Client: The target is a Rop-like protein from Pseudomonadota: MVDLTKEERAAITATMKRVALLMDEIGWATPLAELTEAQVRALIEEAVEGFREAMSDIARAQTPEVPF

The starting nanobody, numbered sequentially rather than by an antibody scheme, is: QLQLVESGGGLVQAGGSMRLSCAASGFIKRYEMGWHRQAPGKQRELVAKILPVYIDYDDSVKGRFTISRDNTKNTVYLQMNSLKVEDTAVYYCAAENLYRVGGPAYWGQGTQVTVSS

Predicted structure:
């Protein structure tokens, strides 16, 4: 397993919460074997988008404003 | 922009029960909702927060308090049972946008809960 930075761990936590909302829509009782290709793609896309957006938000919060 | 209004606080005897409500001015589905409390002379502390995947309680309230939400009514609840004098505090509803890390938290004005012995 690759060592994750503190920022990457925080982004994964934020992403888990978004993916959980999508599982709410799909239904938590749905067996994994019964997920459609479209549902699996949606879950993956949400994870990728969620991680990218969270990393961007974290980076923006850590970048100090500097005068020109 | 999301406004939160708490209600249901008041005076209750130790061992009693009380239910707090938090009405939101908008859809709460994409928000992590929670309850915090601040006792006199203490810092504000997390009581409970709720997500679809899990509910997180402070150890001091586990087994006694239950958080729930109704997304169709944009309302969050805190059922408080077996109340103790140390539960006396102003209780605040809070919301954090799940789609914005580091964004602002929204807070209600608070509702007083007083537990008498």

Consultant: Every structure and outcome here is computed rather than measured, so treat the effects on binding as plausible estimates.

Client: What does Arg100→Ser in the binder's CDR3 do?

Consultant: It underperforms the starting design in silico. Arg100 forms a salt bridge with target Asp57, although it also lies near the target's positively charged Arg60. Serine has neither the charge nor the reach for that bridge. This may explain the loss, but the variant cannot be placed reliably on the target.

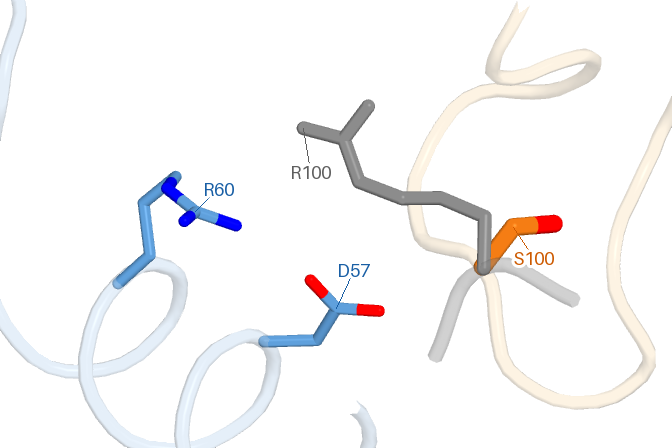
Arg100→Ser beside target Asp57 and Arg60, with the old side chain in gray, the new one in orange and target residues in blue. Here and below, any dashes link polar atoms that lie close in one sampled model; only those that persist from model to model count as bonds in the text.

Client: How about Arg30→His in CDR1?

Consultant: This also underperforms in silico, so the start remains the running best. Arg30 only grazes target Leu21, and the histidine variant has no dependable bound structure. The contacts do not explain the result.

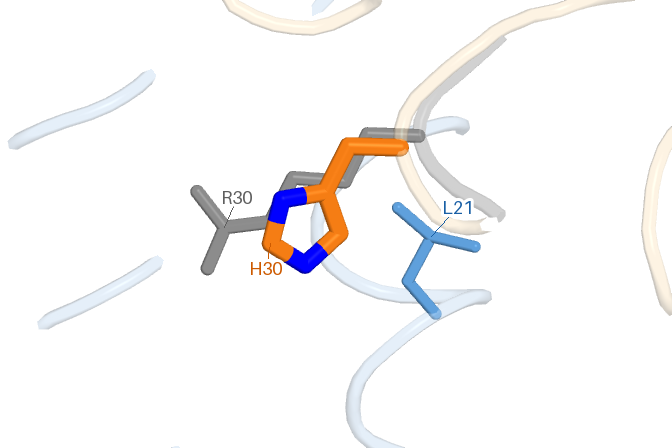
Arg30→His near target Leu21.

Client: What happens with Leu51→Ala/Tyr99→His?

Consultant: The pair underperforms in silico. Leu51 in CDR2 rests against target Lys17, while Tyr99 in CDR3 lies against target Arg18 and Leu21 and hydrogen-bonds to target Glu46. Both replacements are smaller and could cover less of the helix, but their placement is uncertain and neither can be blamed alone.

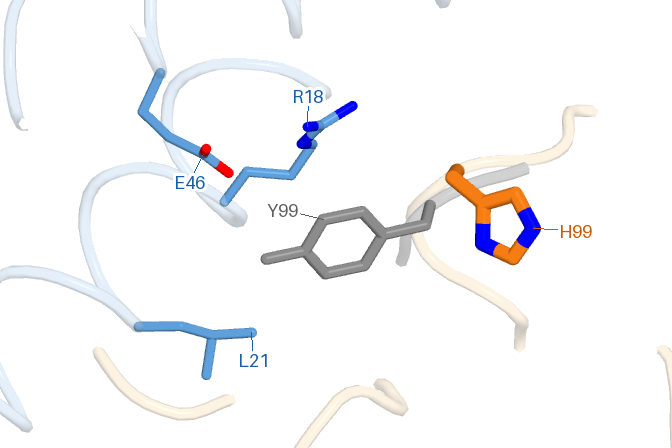
Tyr99→His, overlaid on the earlier design's pose, with target Arg18, Leu21 and Glu46.

Client: And Val101→Ala in CDR3?

Consultant: In silico, it underperforms the running best. Val101 nestles against target Ala54, Asp57 and Ile58, and makes a backbone hydrogen bond to that aspartate. No trustworthy pose emerges for alanine, though removing two methyl groups would plausibly leave this largely nonpolar patch underfilled.

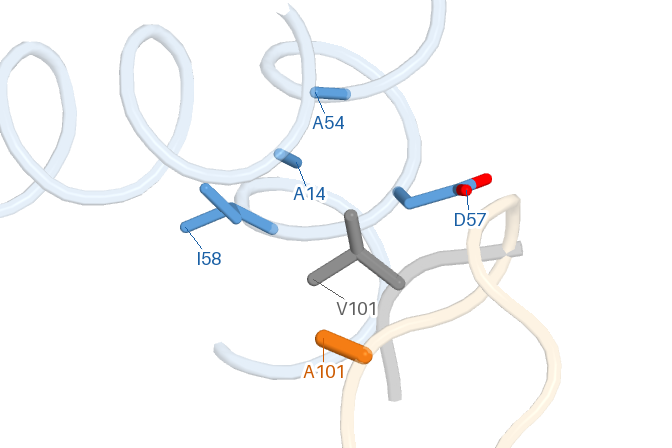
Val101→Ala, overlaid on the earlier pose, with target Ala14, Ala54, Asp57 and Ile58.

Client: What about a larger residue there, Val101→His?

Consultant: Histidine underperforms in silico too, and its contacts cannot be assigned with confidence. Its ring is bulkier and more polar than valine. Taken with alanine, this suggests that the patch around target Ala54 and Ile58 suits a compact, branched hydrocarbon.

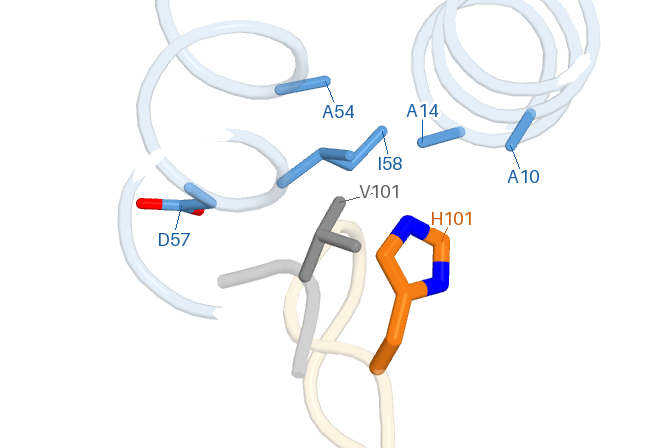
Val101→His, overlaid on the earlier pose, with target Ala10, Ala14, Ala54, Asp57 and Ile58.

Client: How does Val53→Tyr/Tyr99→Arg fare?

Consultant: It underperforms in silico, with no reliable binding geometry. Val53 in CDR2 sits against target Ala20 and Trp28, where tyrosine might be crowded. Arginine at binder position 99 would bring a positive charge close to target Arg18. Either mutation could be responsible.

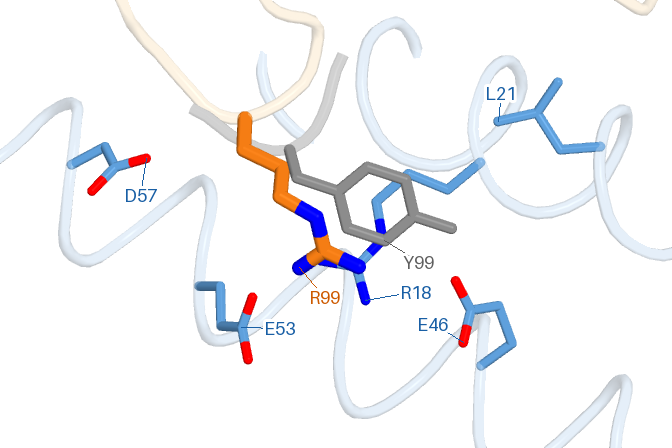
Tyr99→Arg, overlaid on the earlier pose, with target Arg18, Leu21, Glu46, Glu53 and Asp57.

Client: What comes of Tyr54→Arg in CDR2?

Consultant: The variant underperforms the running best in silico. Tyr54 makes only glancing contact with target Lys17. Arginine could repel that lysine, but this is an inference, since the new side chain's location is unresolved.

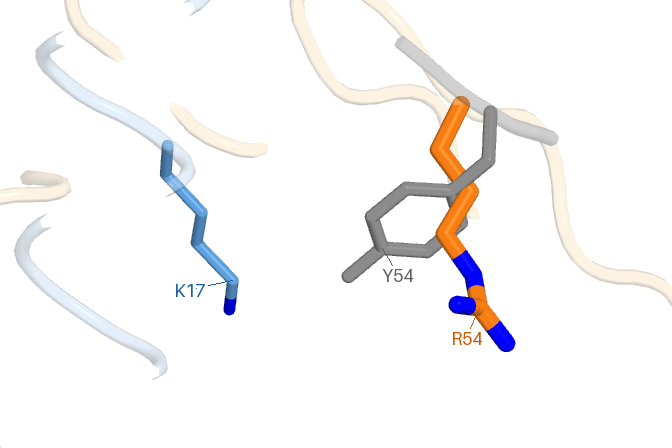
Tyr54→Arg, overlaid on the earlier pose, near target Lys17.

Client: And Val53→Thr/Leu98→Ile?

Consultant: It comes out about level in silico and is not carried forward. Thr53 keeps valine's contact with target Trp28 but loses target Ala20. In CDR3, Leu98 touches target Lys17 and Leu21, whereas isoleucine keeps only the latter. Elsewhere, binder Glu32 gains packing against target Lys17, and binder Tyr99 loses its hydrogen bond to target Glu46. These changes may be minor or may offset one another.

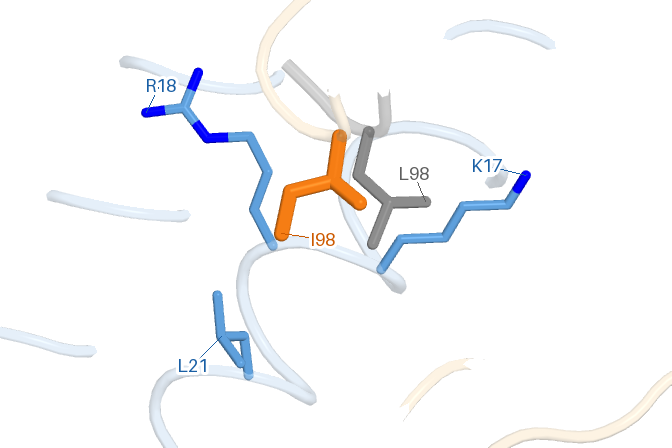
Leu98→Ile with target Lys17, Arg18 and Leu21.

Client: What does Leu51→Tyr/Val101→Tyr give?

Consultant: It underperforms in silico and yields no convincing complex. Large rings replace the aliphatic side chains that meet target Lys17 and the patch of target Ala54, Asp57 and Ile58. Crowding at binder position 101 would fit the histidine result, but the two mutations are not separated here.

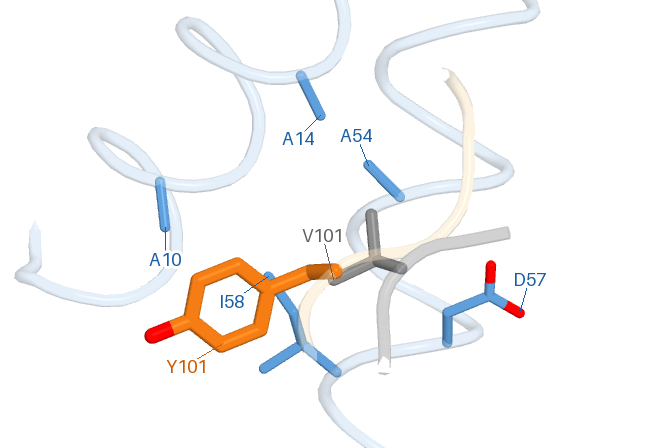
Val101→Tyr with target Ala10, Ala14, Ala54, Asp57 and Ile58.

Client: How does Leu98→Val compare?

Consultant: It outperforms the start in silico and becomes the running best. Valine retains leucine's contacts with target Lys17 and Leu21 and adds target Arg18. Lysine and arginine have long hydrocarbon stems that can support nonpolar packing, and the shorter side chain may let the loop settle against them. As in the isoleucine variant, binder Glu32 gains packing against target Lys17 and binder Tyr99 loses its bond to target Glu46, so that hydrogen bond appears dispensable.

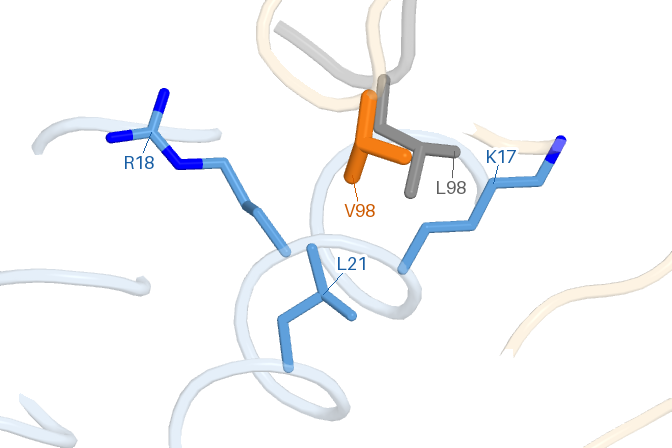
Leu98→Val with target Lys17, Arg18 and Leu21.

Client: With Val98 in place, what about Lys29→Arg/Arg30→Trp?

Consultant: That underperforms by a wide margin in silico. Both original CDR1 residues merely brush target Leu21, and the variant has no credible docked arrangement. Tryptophan's bulk might disturb the loop, but such light contacts do not account for so large a drop.

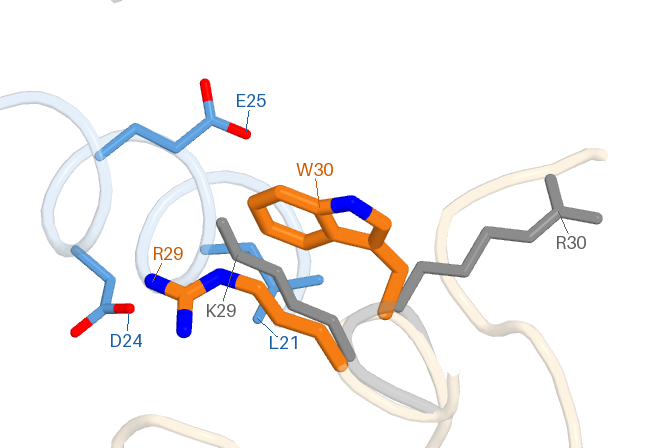
Lys29→Arg/Arg30→Trp, overlaid on the earlier pose, with target Leu21, Asp24 and Glu25.

Client: What is the effect of Leu51→Asp?

Consultant: In silico it underperforms severely. Leu51 lies against target Lys17, so aspartate might seem a natural charge partner, yet no reliable pose results. The position probably needs nonpolar packing along the lysine's stem, where burying a carboxylate would carry a cost for shedding water.

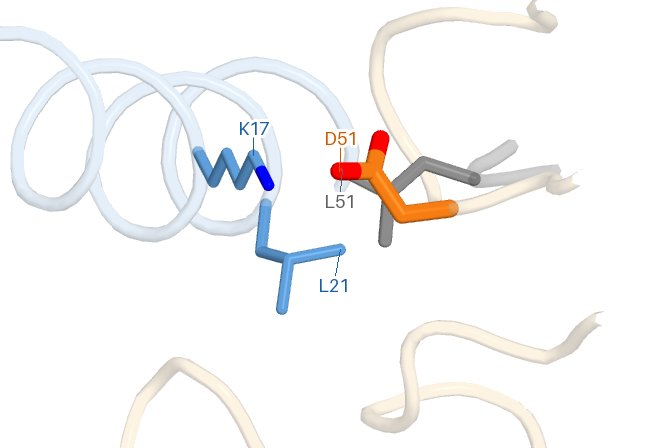
Leu51→Asp, overlaid on the earlier pose, with target Lys17 and Leu21.

Client: And Glu32→Phe in CDR1?

Consultant: It roughly matches the running best in silico, so Glu32 stays. Phenylalanine still leans on target Lys17 but gives up glutamate's salt bridge to it. Binder Leu51 shifts from that lysine to target Ala20 and Leu21, and binder Val98 loses target Arg18. Meanwhile, binder Val53 gains a backbone hydrogen bond to target Asp24, and binder Lys49 is no longer near the like charge of target Lys17. These adjustments may compensate for the missing bridge.

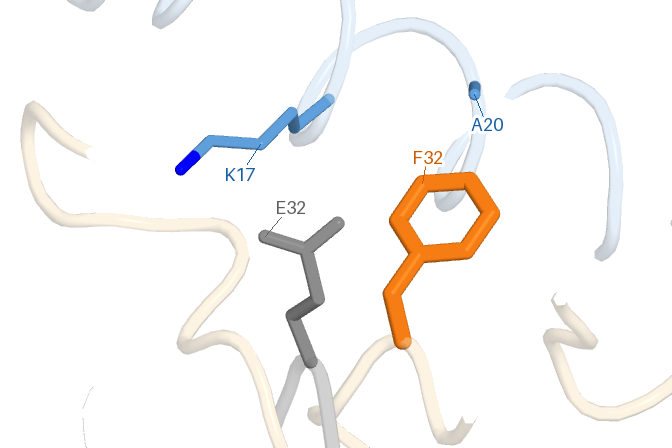
Glu32→Phe with target Lys17 and Ala20.

Client: What happens with Tyr54→Phe?

Consultant: This variant outperforms the running best in silico and takes its place. Where tyrosine only skims target Lys17, phenylalanine lies against target Met16 and Ala20, a nonpolar surface well suited to a ring. Binder Arg30 also settles against target Leu21 and forms a salt bridge with target Glu25. The gain may come from both the ring's new seat and those CDR1 contacts.

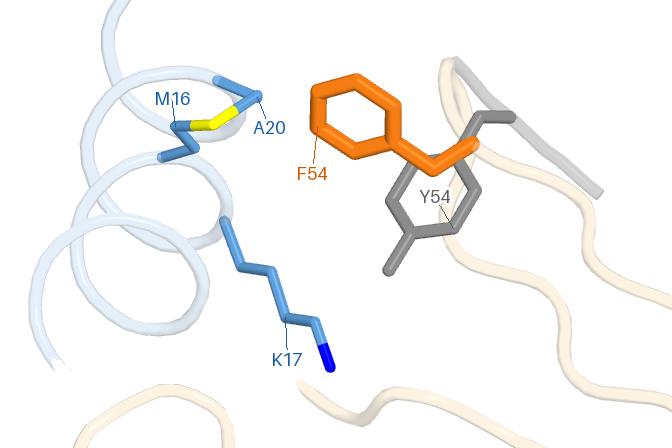
Tyr54→Phe with target Met16, Lys17 and Ala20.

Client: How about Pro52→Asn/Phe54→Tyr, both in CDR2?

Consultant: Together they outperform the running best in silico, and both are carried forward. Pro52 simply rests against target Asp24. Asparagine keeps that contact and hydrogen-bonds to both the aspartate and the backbone of target Ala20, which proline's side chain cannot do. The restored Tyr54 holds on to target Met16 and Ala20, so its hydroxyl is compatible with that seat, while binder Arg30 loses its bridge to target Glu25. The new hydrogen bonds are a plausible explanation, though no variant tests asparagine alone.

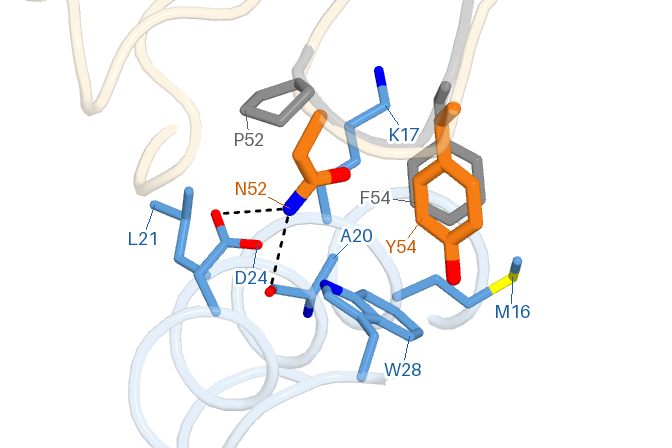
Pro52→Asn/Phe54→Tyr with target Met16, Lys17, Ala20, Leu21, Asp24 and Trp28.

Client: What does Glu32→Asp/Val101→His do to that design?

Consultant: It underperforms heavily in silico. Asp32 preserves both the packing and the salt bridge with target Lys17. His101 keeps the backbone hydrogen bond and still touches target Asp57 and Ile58, but loses target Ala54. Binder Leu51 also loses contact with target Leu21. Histidine's earlier result makes it a suspect, although the shorter acid may contribute.

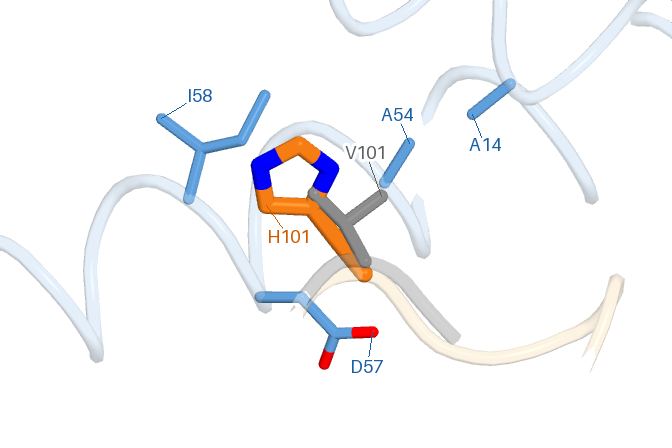
Val101→His with target Ala14, Ala54, Asp57 and Ile58.

Client: And Leu51→Phe/Tyr99→Asp?

Consultant: This pair also underperforms by a large margin in silico. Phe51 touches target Lys17 and Leu21, just as leucine does in the running best. Asp99 makes a backbone hydrogen bond to target Arg18 but forfeits tyrosine's packing against target Arg18 and Leu21, and binder Val98 loses that arginine too. Binder Asn52 moves its packing from target Asp24 to Ala20 and gains a hydrogen bond to target Trp28. Uncovering the helix may cost more than the new bonds return, but neither mutation is isolated.

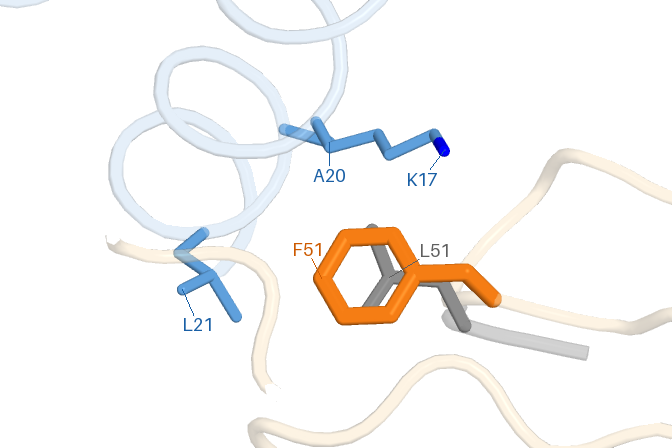
Leu51→Phe with target Lys17, Ala20 and Leu21.

Client: How does Arg100→Trp fare?

Consultant: Tryptophan underperforms in silico. It removes the like-charge pairing with target Arg60, but replaces the salt bridge to target Asp57 with only a faint touch. The bridge seems to be worth more than the repulsion costs.

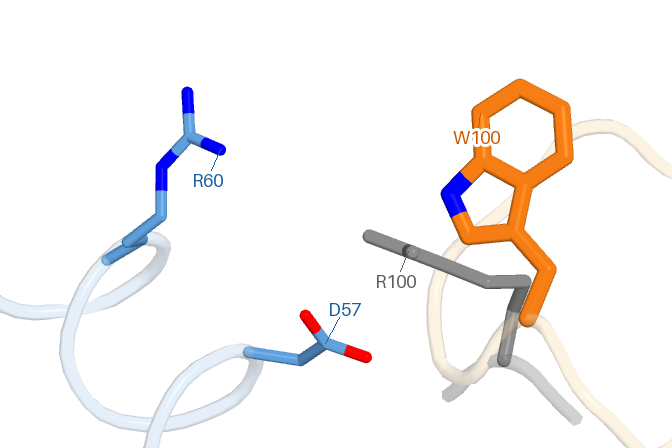
Arg100→Trp with target Asp57 and Arg60.

Client: What about Arg100→His?

Consultant: It underperforms in silico as well, so Arg100 stays. Histidine hydrogen-bonds to target Asp57 in place of the salt bridge, and binder Val101 loses contact with target Ile58. Serine, tryptophan and the mostly neutral histidine together suggest a preference for a long, positively charged side chain.

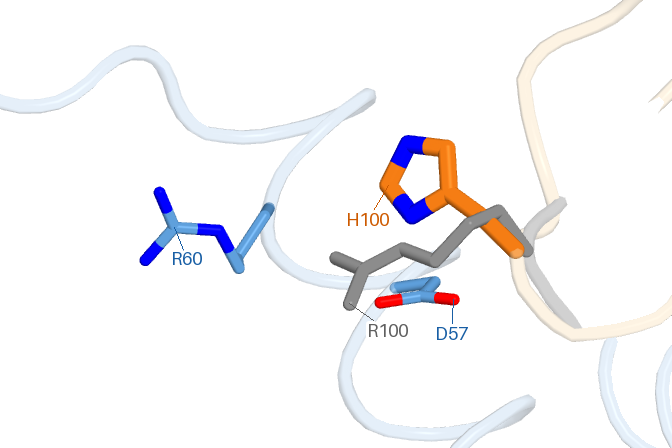
Arg100→His with target Asp57 and Arg60.

Client: Which design ranks highest overall?

Consultant: The one carrying Pro52→Asn/Leu98→Val, with position 54 back at its original tyrosine. It far outperforms the start in silico, and its interface is predicted with moderate confidence. Its sequence is: QLQLVESGGGLVQAGGSMRLSCAASGFIKRYEMGWHRQAPGKQRELVAKILNVYIDYDDSVKGRFTISRDNTKNTVYLQMNSLKVEDTAVYYCAAENVYRVGGPAYWGQGTQVTVSS

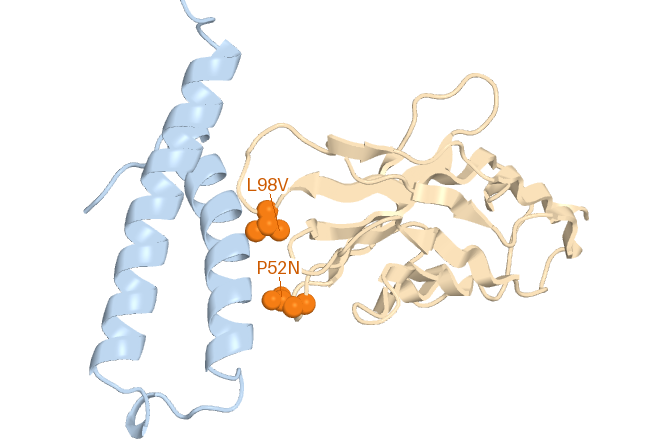
The whole final complex, with the target in pale blue, the binder in pale orange and the side chains that differ from the start as orange spheres.

Client: What does this target want from a binder?

Consultant: The predictions favor nonpolar cover over the target helix bearing Lys17, Arg18 and Leu21, supplied by binder Leu51, a compact Val98 and the Tyr99 ring. In CDR2, they favor asparagine at 52 for hydrogen bonds to target Asp24 and Ala20, a small branched residue at 53 against target Trp28, and an aromatic ring at 54 over target Met16 and Ala20. Along the helical stretch around target Asp57, they favor binder Arg100 for the salt bridge and binder Val101 for a close fit against target Ala54 and Ile58. Binder position 32 is more tolerant, accepting glutamate or phenylalanine against target Lys17.

On the binder, the predictions disfavor aspartate at 51, arginine at 54, alanine or histidine at 101, and loss of the charge at 100. Replacing Arg30 also looks risky, for reasons the contacts leave unclear. Every variant lacking Tyr99 underperforms, though each carries another mutation, so the case for that ring is less direct.